# Interface mutations in a minibinder against a Brevibacillus head-to-tail stopper

The target is a head-to-tail stopper protein from Brevibacillus, or possibly one domain of it.

Target sequence: MIDVSEVITDPDFAQPFTVHRKGGDWVKGRWVSSDVPPIRMTGVVIVADAKTLEQLPEGDRVTGLMSFYSTQELFETREEGTSDQIEWRGERYRVKRVFPYVDYGYYKAVAERVKGK

Starting binder, 92 residues: SEEKLRNQRFFRSVVAEHRRLKDSPEFQRLMAKYPNSPEAREVRRVIRLLNRQLRQIVRLVIANILDLEPIKRAKHLLDDVKRAFEALKRLQ

Predicted complex (target, then binder):
């Protein structure tokens, strides 16, 4: 069986993208946000297919959804912060859902294009 | 399974040979020397078809599908690229 992580890291198929992540730390019981340096990743970028759309709540099934496949972790909204934003080909995408395929060595992030960034 | 391993090796070989051709100094030099020739246009045309087929195979791999027929199609397109490139080589 072909290793999916091998394909998504192959320079013939992988594309560069930059991840903008909100970080922070707990200081005296308060979450204090901080800027995180942009994270450079590579991976496969595909328009979200019908199967991917079916895995989302109906209100999230919008046009312009892209699937980003990477061996590095991507984050949807969580207690420690808001979801990642992915910069790809001059556009900004906000991660809506992450599917961690850890047994296969990769992550799938479904992201929606956002205006103005 | 042994079939998927054979198909994986076949896919790897097609990708590697495509990369070797497009990165070769001779290929790059001739494509730059005769960029507007019908021969160079045909090379670019078939490369676009090959790249589309390879991307489709990648989508199938992500879905855990690696069948022989799509890979054979990519191999045929790679052979077509080589034939078009031989025609370009005859211009020099």
């Amino acid at each position: 069986m072909i290793d999916v992580s091998e394909v998504i890291t192959d320079p013939d198929f992988a594309q560069p993208f930059t991840v903008h992540r909100k970080g922070g730390d707990w200081v005296k019981g308060r979450w204090v946000s901080s800027d995180v340096p942009p994270i450079r990743m590579t991976g496969v970028v595909i328009v979200a297919d019908a199967k991917t759309l079916e895995q989302l709540p109906e209100g999230d099934r919008v046009t312009g959804l892209m699937s980003f496949y990477s061996t590095q972790e991507l984050f949807e909204t969580r207690e420690e912060g808001t979801s990642d934003q992915i910069e790809w080909r001059g556009e900004r995408y906000r991660v809506k859902r992450v599917f961690p395929y850890v047994d296969y060595g990769y992550y799938k992030a479904v992201a929606e294009r956002v205006k103005g960034k | 399974s042994e079939e998927k391993l054979r198909n994986q090796r076949f896919f790897r070989s097609v990708v590697a040979e495509h990369r070797r051709l497009k990165d070769s100094p001779e290929f790059q030099r001739l494509m730059a020397k005769y960029p507007n020739s019908p021969e160079a246009r045909e090379v670019r045309r078939v490369i676009r078809l090959l790249n589309r087929q390879l991307r489709q195979i990648v989508r199938l791999v992500i879905a855990n599908i690696l069948d022989l027929e799509p890979i054979k199609r990519a191999k045929h397109l790679l052979d077509d690229v080589k034939r078009a490139f031989e025609a370009l080589k005859r211009l020099q």

The site on the target comprises loop residues I2, D3, V4, D10, D12 and F13, helical residues E6, V7, I8 and Y104, and strand residues V44, I46, Y69 and Y106. The binder faces this mixed hydrophobic and acidic surface with helix 1, helix 3 and the loop after helix 3.

All structures and outcomes here are computed predictions, untested by experiment. Each variant is built on, and ranked against, the best design so far, called the template.

## Helix 3 and the target's N-terminus

The first variant carries R59I, in helix 3, where the arginine rests against target I46. The predicted outcome is a binder on par with the template, and R59 stays. Isoleucine also contacts target I46, which suggests that a nonpolar stretch of either side chain serves and that the charge adds little.

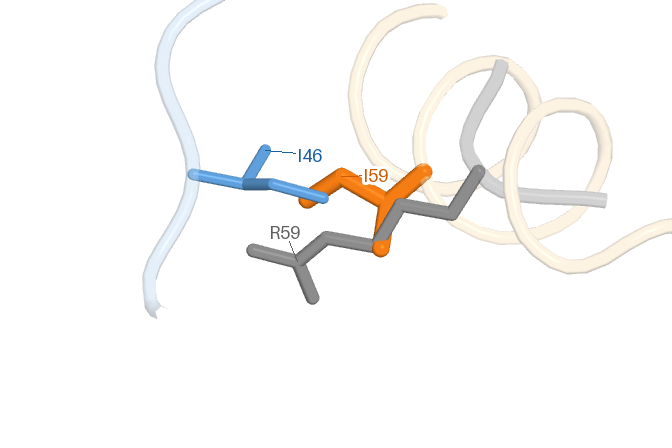
R59I beside target I46, with the old side chain in gray, the new one in orange and the target residue in blue. Each close-up shows one of several predicted models, with close polar atoms joined by dashes; the text goes by what most predictions agree on, which may be fewer bonds.

L54I alters a helix 3 leucine that lies against target F13. The mutation amounts to a downgrade in predicted binding and is dropped. The variant has no reliable placement on the target, so its contacts cannot be read. Isoleucine branches closer to the backbone than leucine and may fit less well between the helix and the aromatic ring.

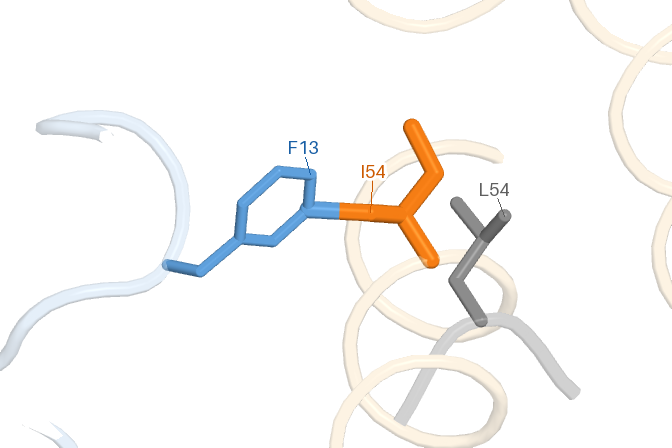
L54I shown with target F13.

The next variant combines Q8R and N64T. Binder Q8, in helix 1, contacts target I2 and hydrogen bonds to its backbone, while loop residue N64 has no consistent partner on the target. Against the template, the pair is predicted to give a poorer binder, and neither mutation is kept. The bound arrangement is uncertain. Arginine may sit poorly beside hydrophobic target I2, but its effect cannot be separated from that of N64T.

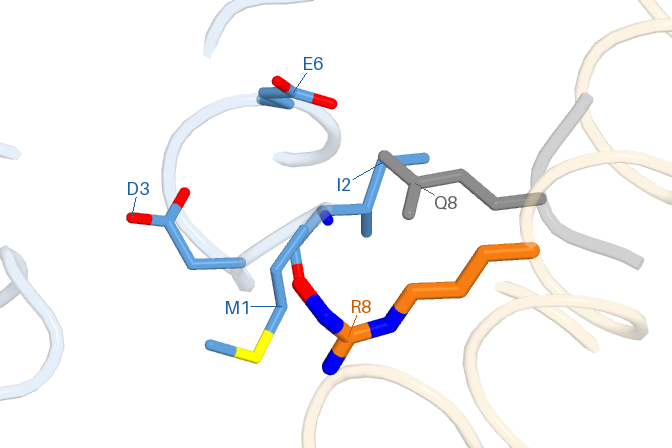
Q8R shown with target M1, I2, D3 and E6.

I62L changes a helix 3 residue that touches target V44 and Y69. The modelled binder is likely tighter than the template, and this variant takes its place. Leucine keeps the contact with target Y69 but not with V44, so the contacts alone do not explain the gain. Its greater preference for helices may contribute.

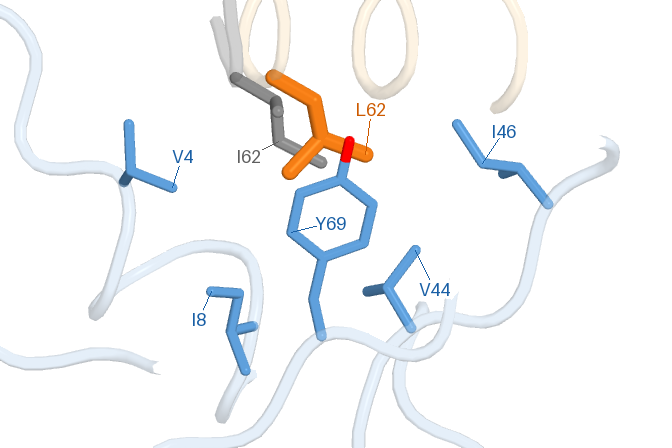
I62L among target V4, I8, V44, I46 and Y69.

## The two ends of helix 1

K22F replaces a helix 1 lysine that forms a salt bridge with target D12. This counts as a large downgrade in computed binding, and K22 is retained. No dependable complex emerges. A phenyl ring cannot pair with a carboxylate, so loss of the salt bridge is a plausible cause.

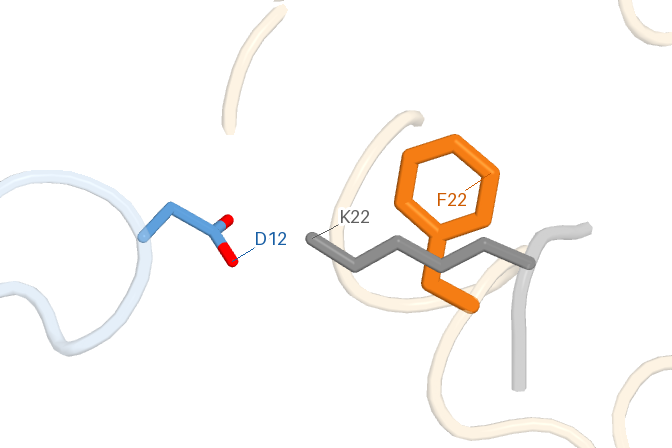
K22F shown with target D12.

Q8Y replaces a glutamine that, in the current template, hydrogen bonds to target E6. Relative to that template, the mutation is predicted to make a far better binder, and it is carried forward with I62L. The tyrosine lies against target I2, V4 and V7. Elsewhere, binder L62 gains a contact with target I8, while binder V61 loses those with target I2 and V7. The ring probably covers this hydrophobic patch more fully than a slender, polar glutamine can.

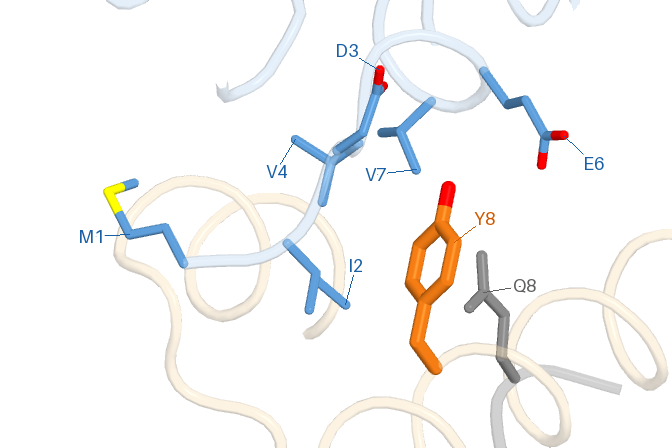
Q8Y among target M1, I2, D3, V4, E6 and V7.

## Helix 3 and the adjoining loop

V58I enlarges a helix 3 valine seated among target V7, F13 and V44. The prediction is a binder likely looser than the template, so V58 stays. Isoleucine still touches target V7 and F13 but loses V44, while binder L62 gains a backbone hydrogen bond to target Y106. The extra carbon may crowd a snug site and shift the helix.

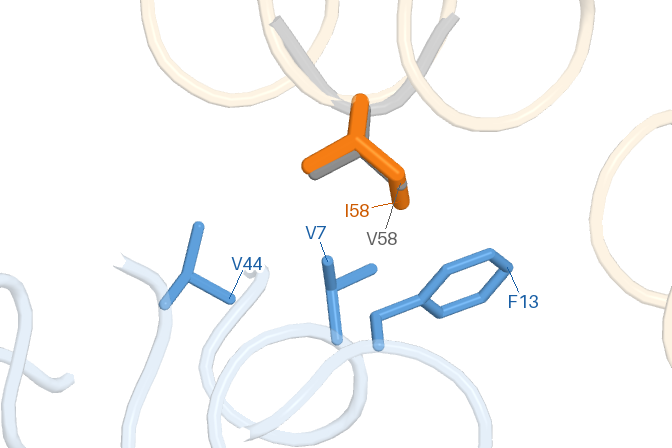
V58I among target V7, F13 and V44.

Q53E places a negative charge at a helix 3 position with no persistent target contact. It reads as a neutral mutation for predicted binding and is not adopted. Glutamate finds no lasting partner either, presumably because the position lies outside the interface.

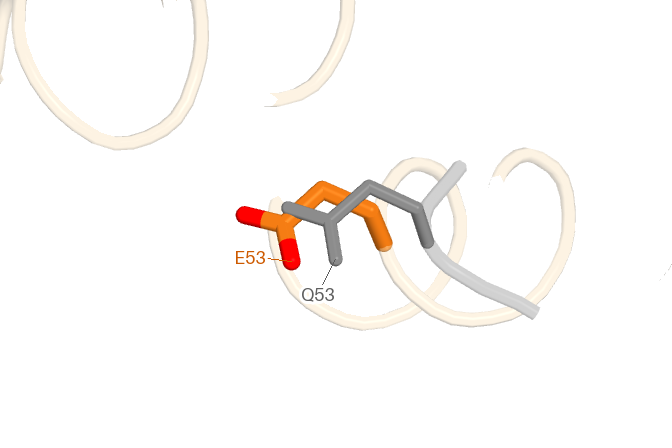
Q53E, with no target residue near enough to be drawn.

L66I changes the binder loop residue that leans on target I2. Compared with the template, binding is expected to be essentially unchanged, and L66 remains. Isoleucine makes the same contact, suggesting that this loop position is less sensitive to branching than binder position 54.

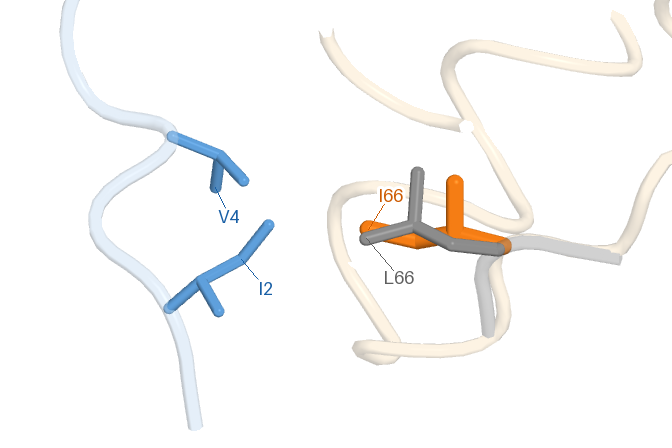
L66I shown with target I2 and V4.

## Contacts along the target's N-terminal segment

R12P and K22I arrive together in helix 1. Binder R12 lies against target E6 and forms salt bridges with E6 and D10, while binder K22 pairs with target D12. The modelled outcome is a binder likely far looser than the template, and both mutations are discarded. The variant cannot be positioned with confidence. Proline tends to break helices, and both substitutions remove a positive charge facing acidic residues, so either or both could be responsible.

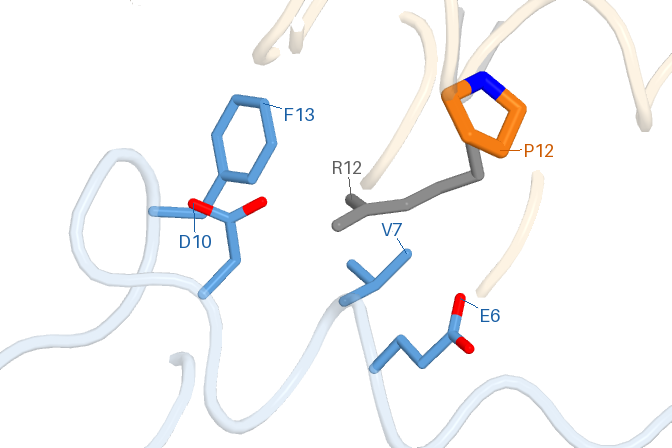
R12P, with the variant laid onto the template's pose, beside target E6, V7, D10 and F13.

Y8V shrinks the binder residue that spans target I2, V4 and V7. It represents a large downgrade in predicted binding, and Y8 is kept. No well-defined binding mode is found. Hydrophobic character alone seems insufficient here, probably because valine lacks the reach and broad face of the ring.

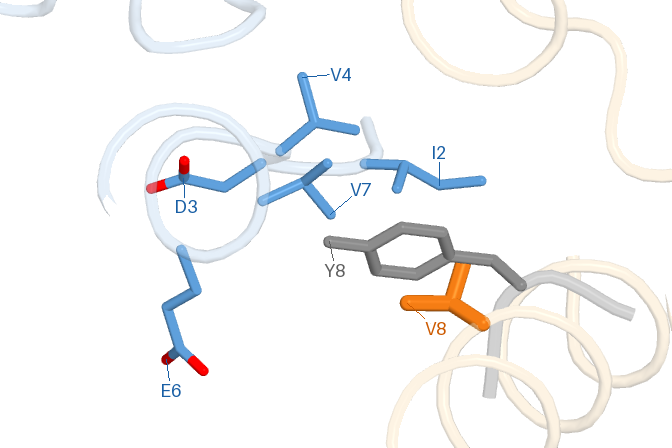
Y8V among target I2, D3, V4, E6 and V7.

L5Y puts a ring near the start of helix 1, where leucine only grazes target I2. Against the template, the mutation is predicted to leave binding about the same, and it is not taken up. Tyrosine likewise just brushes target I2, so the position may be too peripheral for added bulk to matter.

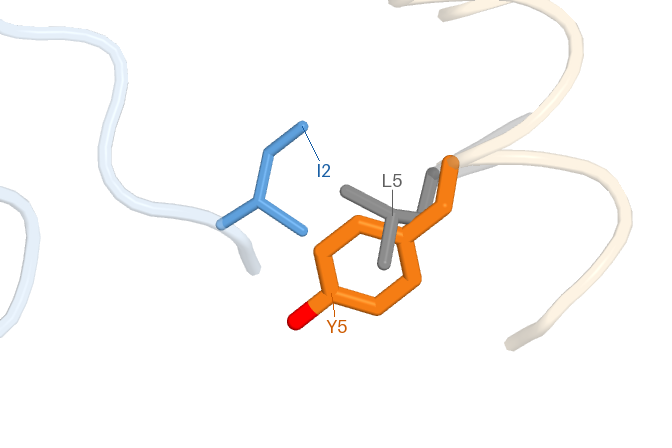
L5Y shown with target I2.

Another variant pairs K22R, at the salt bridge to target D12, with L66Y, at the loop contact with target I2. The computed result is a binder likely tighter than the template, and both mutations are carried forward. Each new side chain keeps its predecessor's partner. In addition, binder L5 now settles against target I2, and binder L62 against target Y106. Arginine may engage the carboxylate more favorably, or tyrosine may bury more surface, but neither mutation is tested alone.

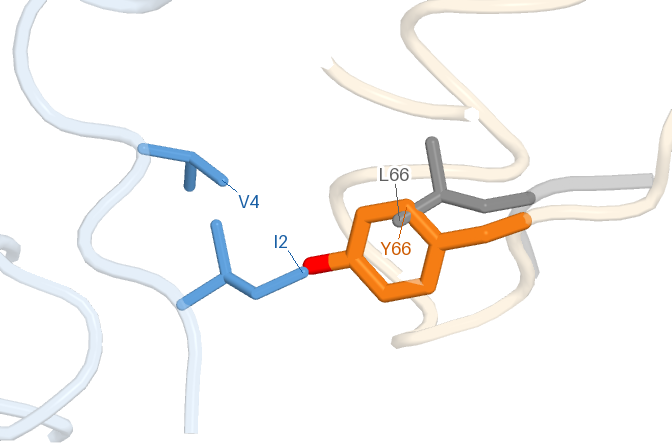
L66Y shown with target I2 and V4.

## Around target D12, E6 and F13

R22Q exchanges the arginine paired with target D12 for a neutral, polar residue. In predicted binding this is a large downgrade, and R22 stays. Glutamine holds no stable contact with the target, and binder L62 loses touch with target Y106. Taken with K22F, the result suggests that this position needs a positive charge and that polarity is no substitute.

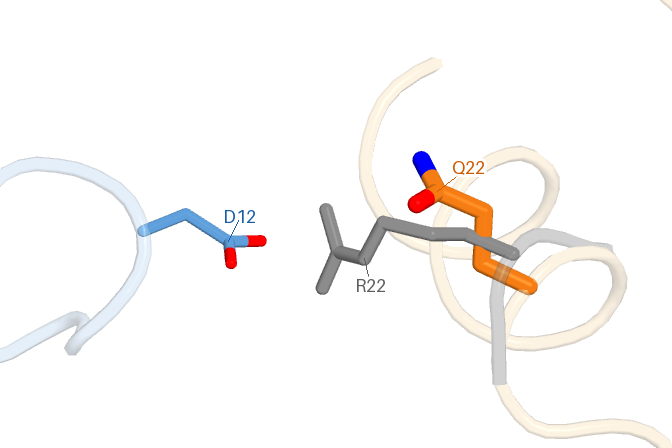
R22Q shown with target D12.

R12I removes the arginine that rests on target E6 and forms salt bridges with E6 and D10. Set against the template, the variant is predicted to be a better binder, and it becomes the new template. Isoleucine keeps the nonpolar contact with target E6 and gives up the salt bridges, so the contacts offer no direct explanation. Exposed ion pairs can contribute little once the costs of shedding water and ordering a long side chain are paid, which may apply here. The result also suggests that lost charge at position 12 is not what sets back the variant with R12P and K22I.

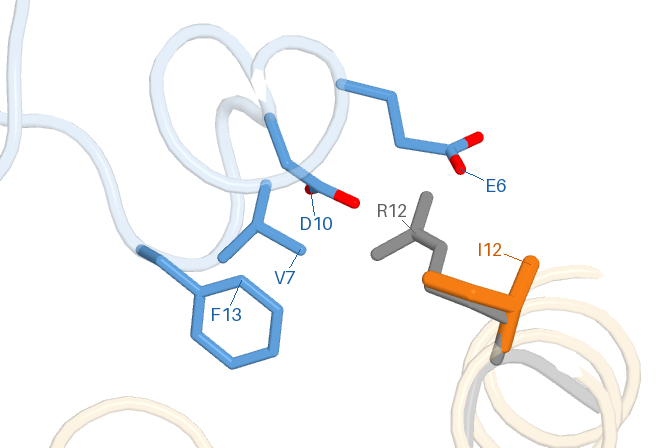
R12I among target E6, V7, D10 and F13.

V58A trims the helix 3 valine that meets target V7, F13 and V44. The modelled binder is likely looser than the template, and V58 is retained. Alanine reaches only target F13, and binder L62 loses its contact with target Y106. Alanine probably underfills a site that isoleucine overfills.

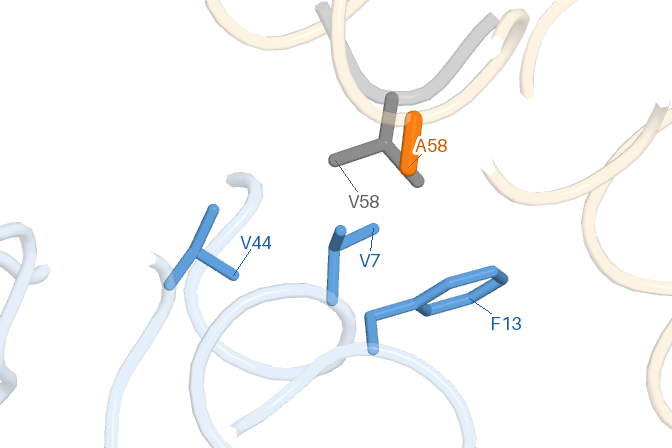
V58A among target V7, F13 and V44.

## The whole interface

The best design in the series carries Q8Y, R12I, K22R, I62L and L66Y. It ranks far above the starting binder in predicted binding, and its interface is modelled with confidence.

Final sequence: SEEKLRNYRFFISVVAEHRRLRDSPEFQRLMAKYPNSPEAREVRRVIRLLNRQLRQIVRLVLANIYDLEPIKRAKHLLDDVKRAFEALKRLQ

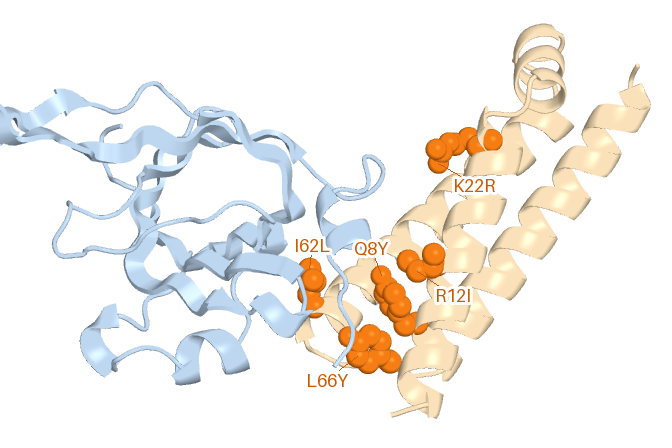
The final complex, with the target in pale blue, the binder in pale orange and the side chains that differ from the start as orange spheres.

The predictions favor a binder that covers the target's hydrophobic N-terminal patch with a large ring. Tyrosine at binder position 8 lies across target I2, V4 and V7 and, in the final complex, also hydrogen bonds to E6. Glutamine and valine rank far below it. Further along helix 1, the predictions favor lysine or arginine at position 22, opposite target D12, yet prefer isoleucine to arginine at position 12, so each salt bridge needs to be judged separately. Binder F11 and V15 contact target F13, and binder R19 pairs with target D10 and D12, although no variant tests these positions.

On helix 3, the predictions favor closely fitted aliphatic side chains: leucine at 54 against target F13, valine at 58 among target V7, F13 and V44, and leucine at 62 against target I8, V44, Y69 and Y106. Binder positions 5, 53 and 59 tolerate the substitutions tried, and position 66 keeps its contact with target I2 as leucine, isoleucine or tyrosine. The predictions argue against losing the ring at 8, removing the charge at 22, resizing the valine at 58 or using isoleucine at 54 or 62. Proline within helix 1 is also best avoided on general grounds, though its effect is not isolated here.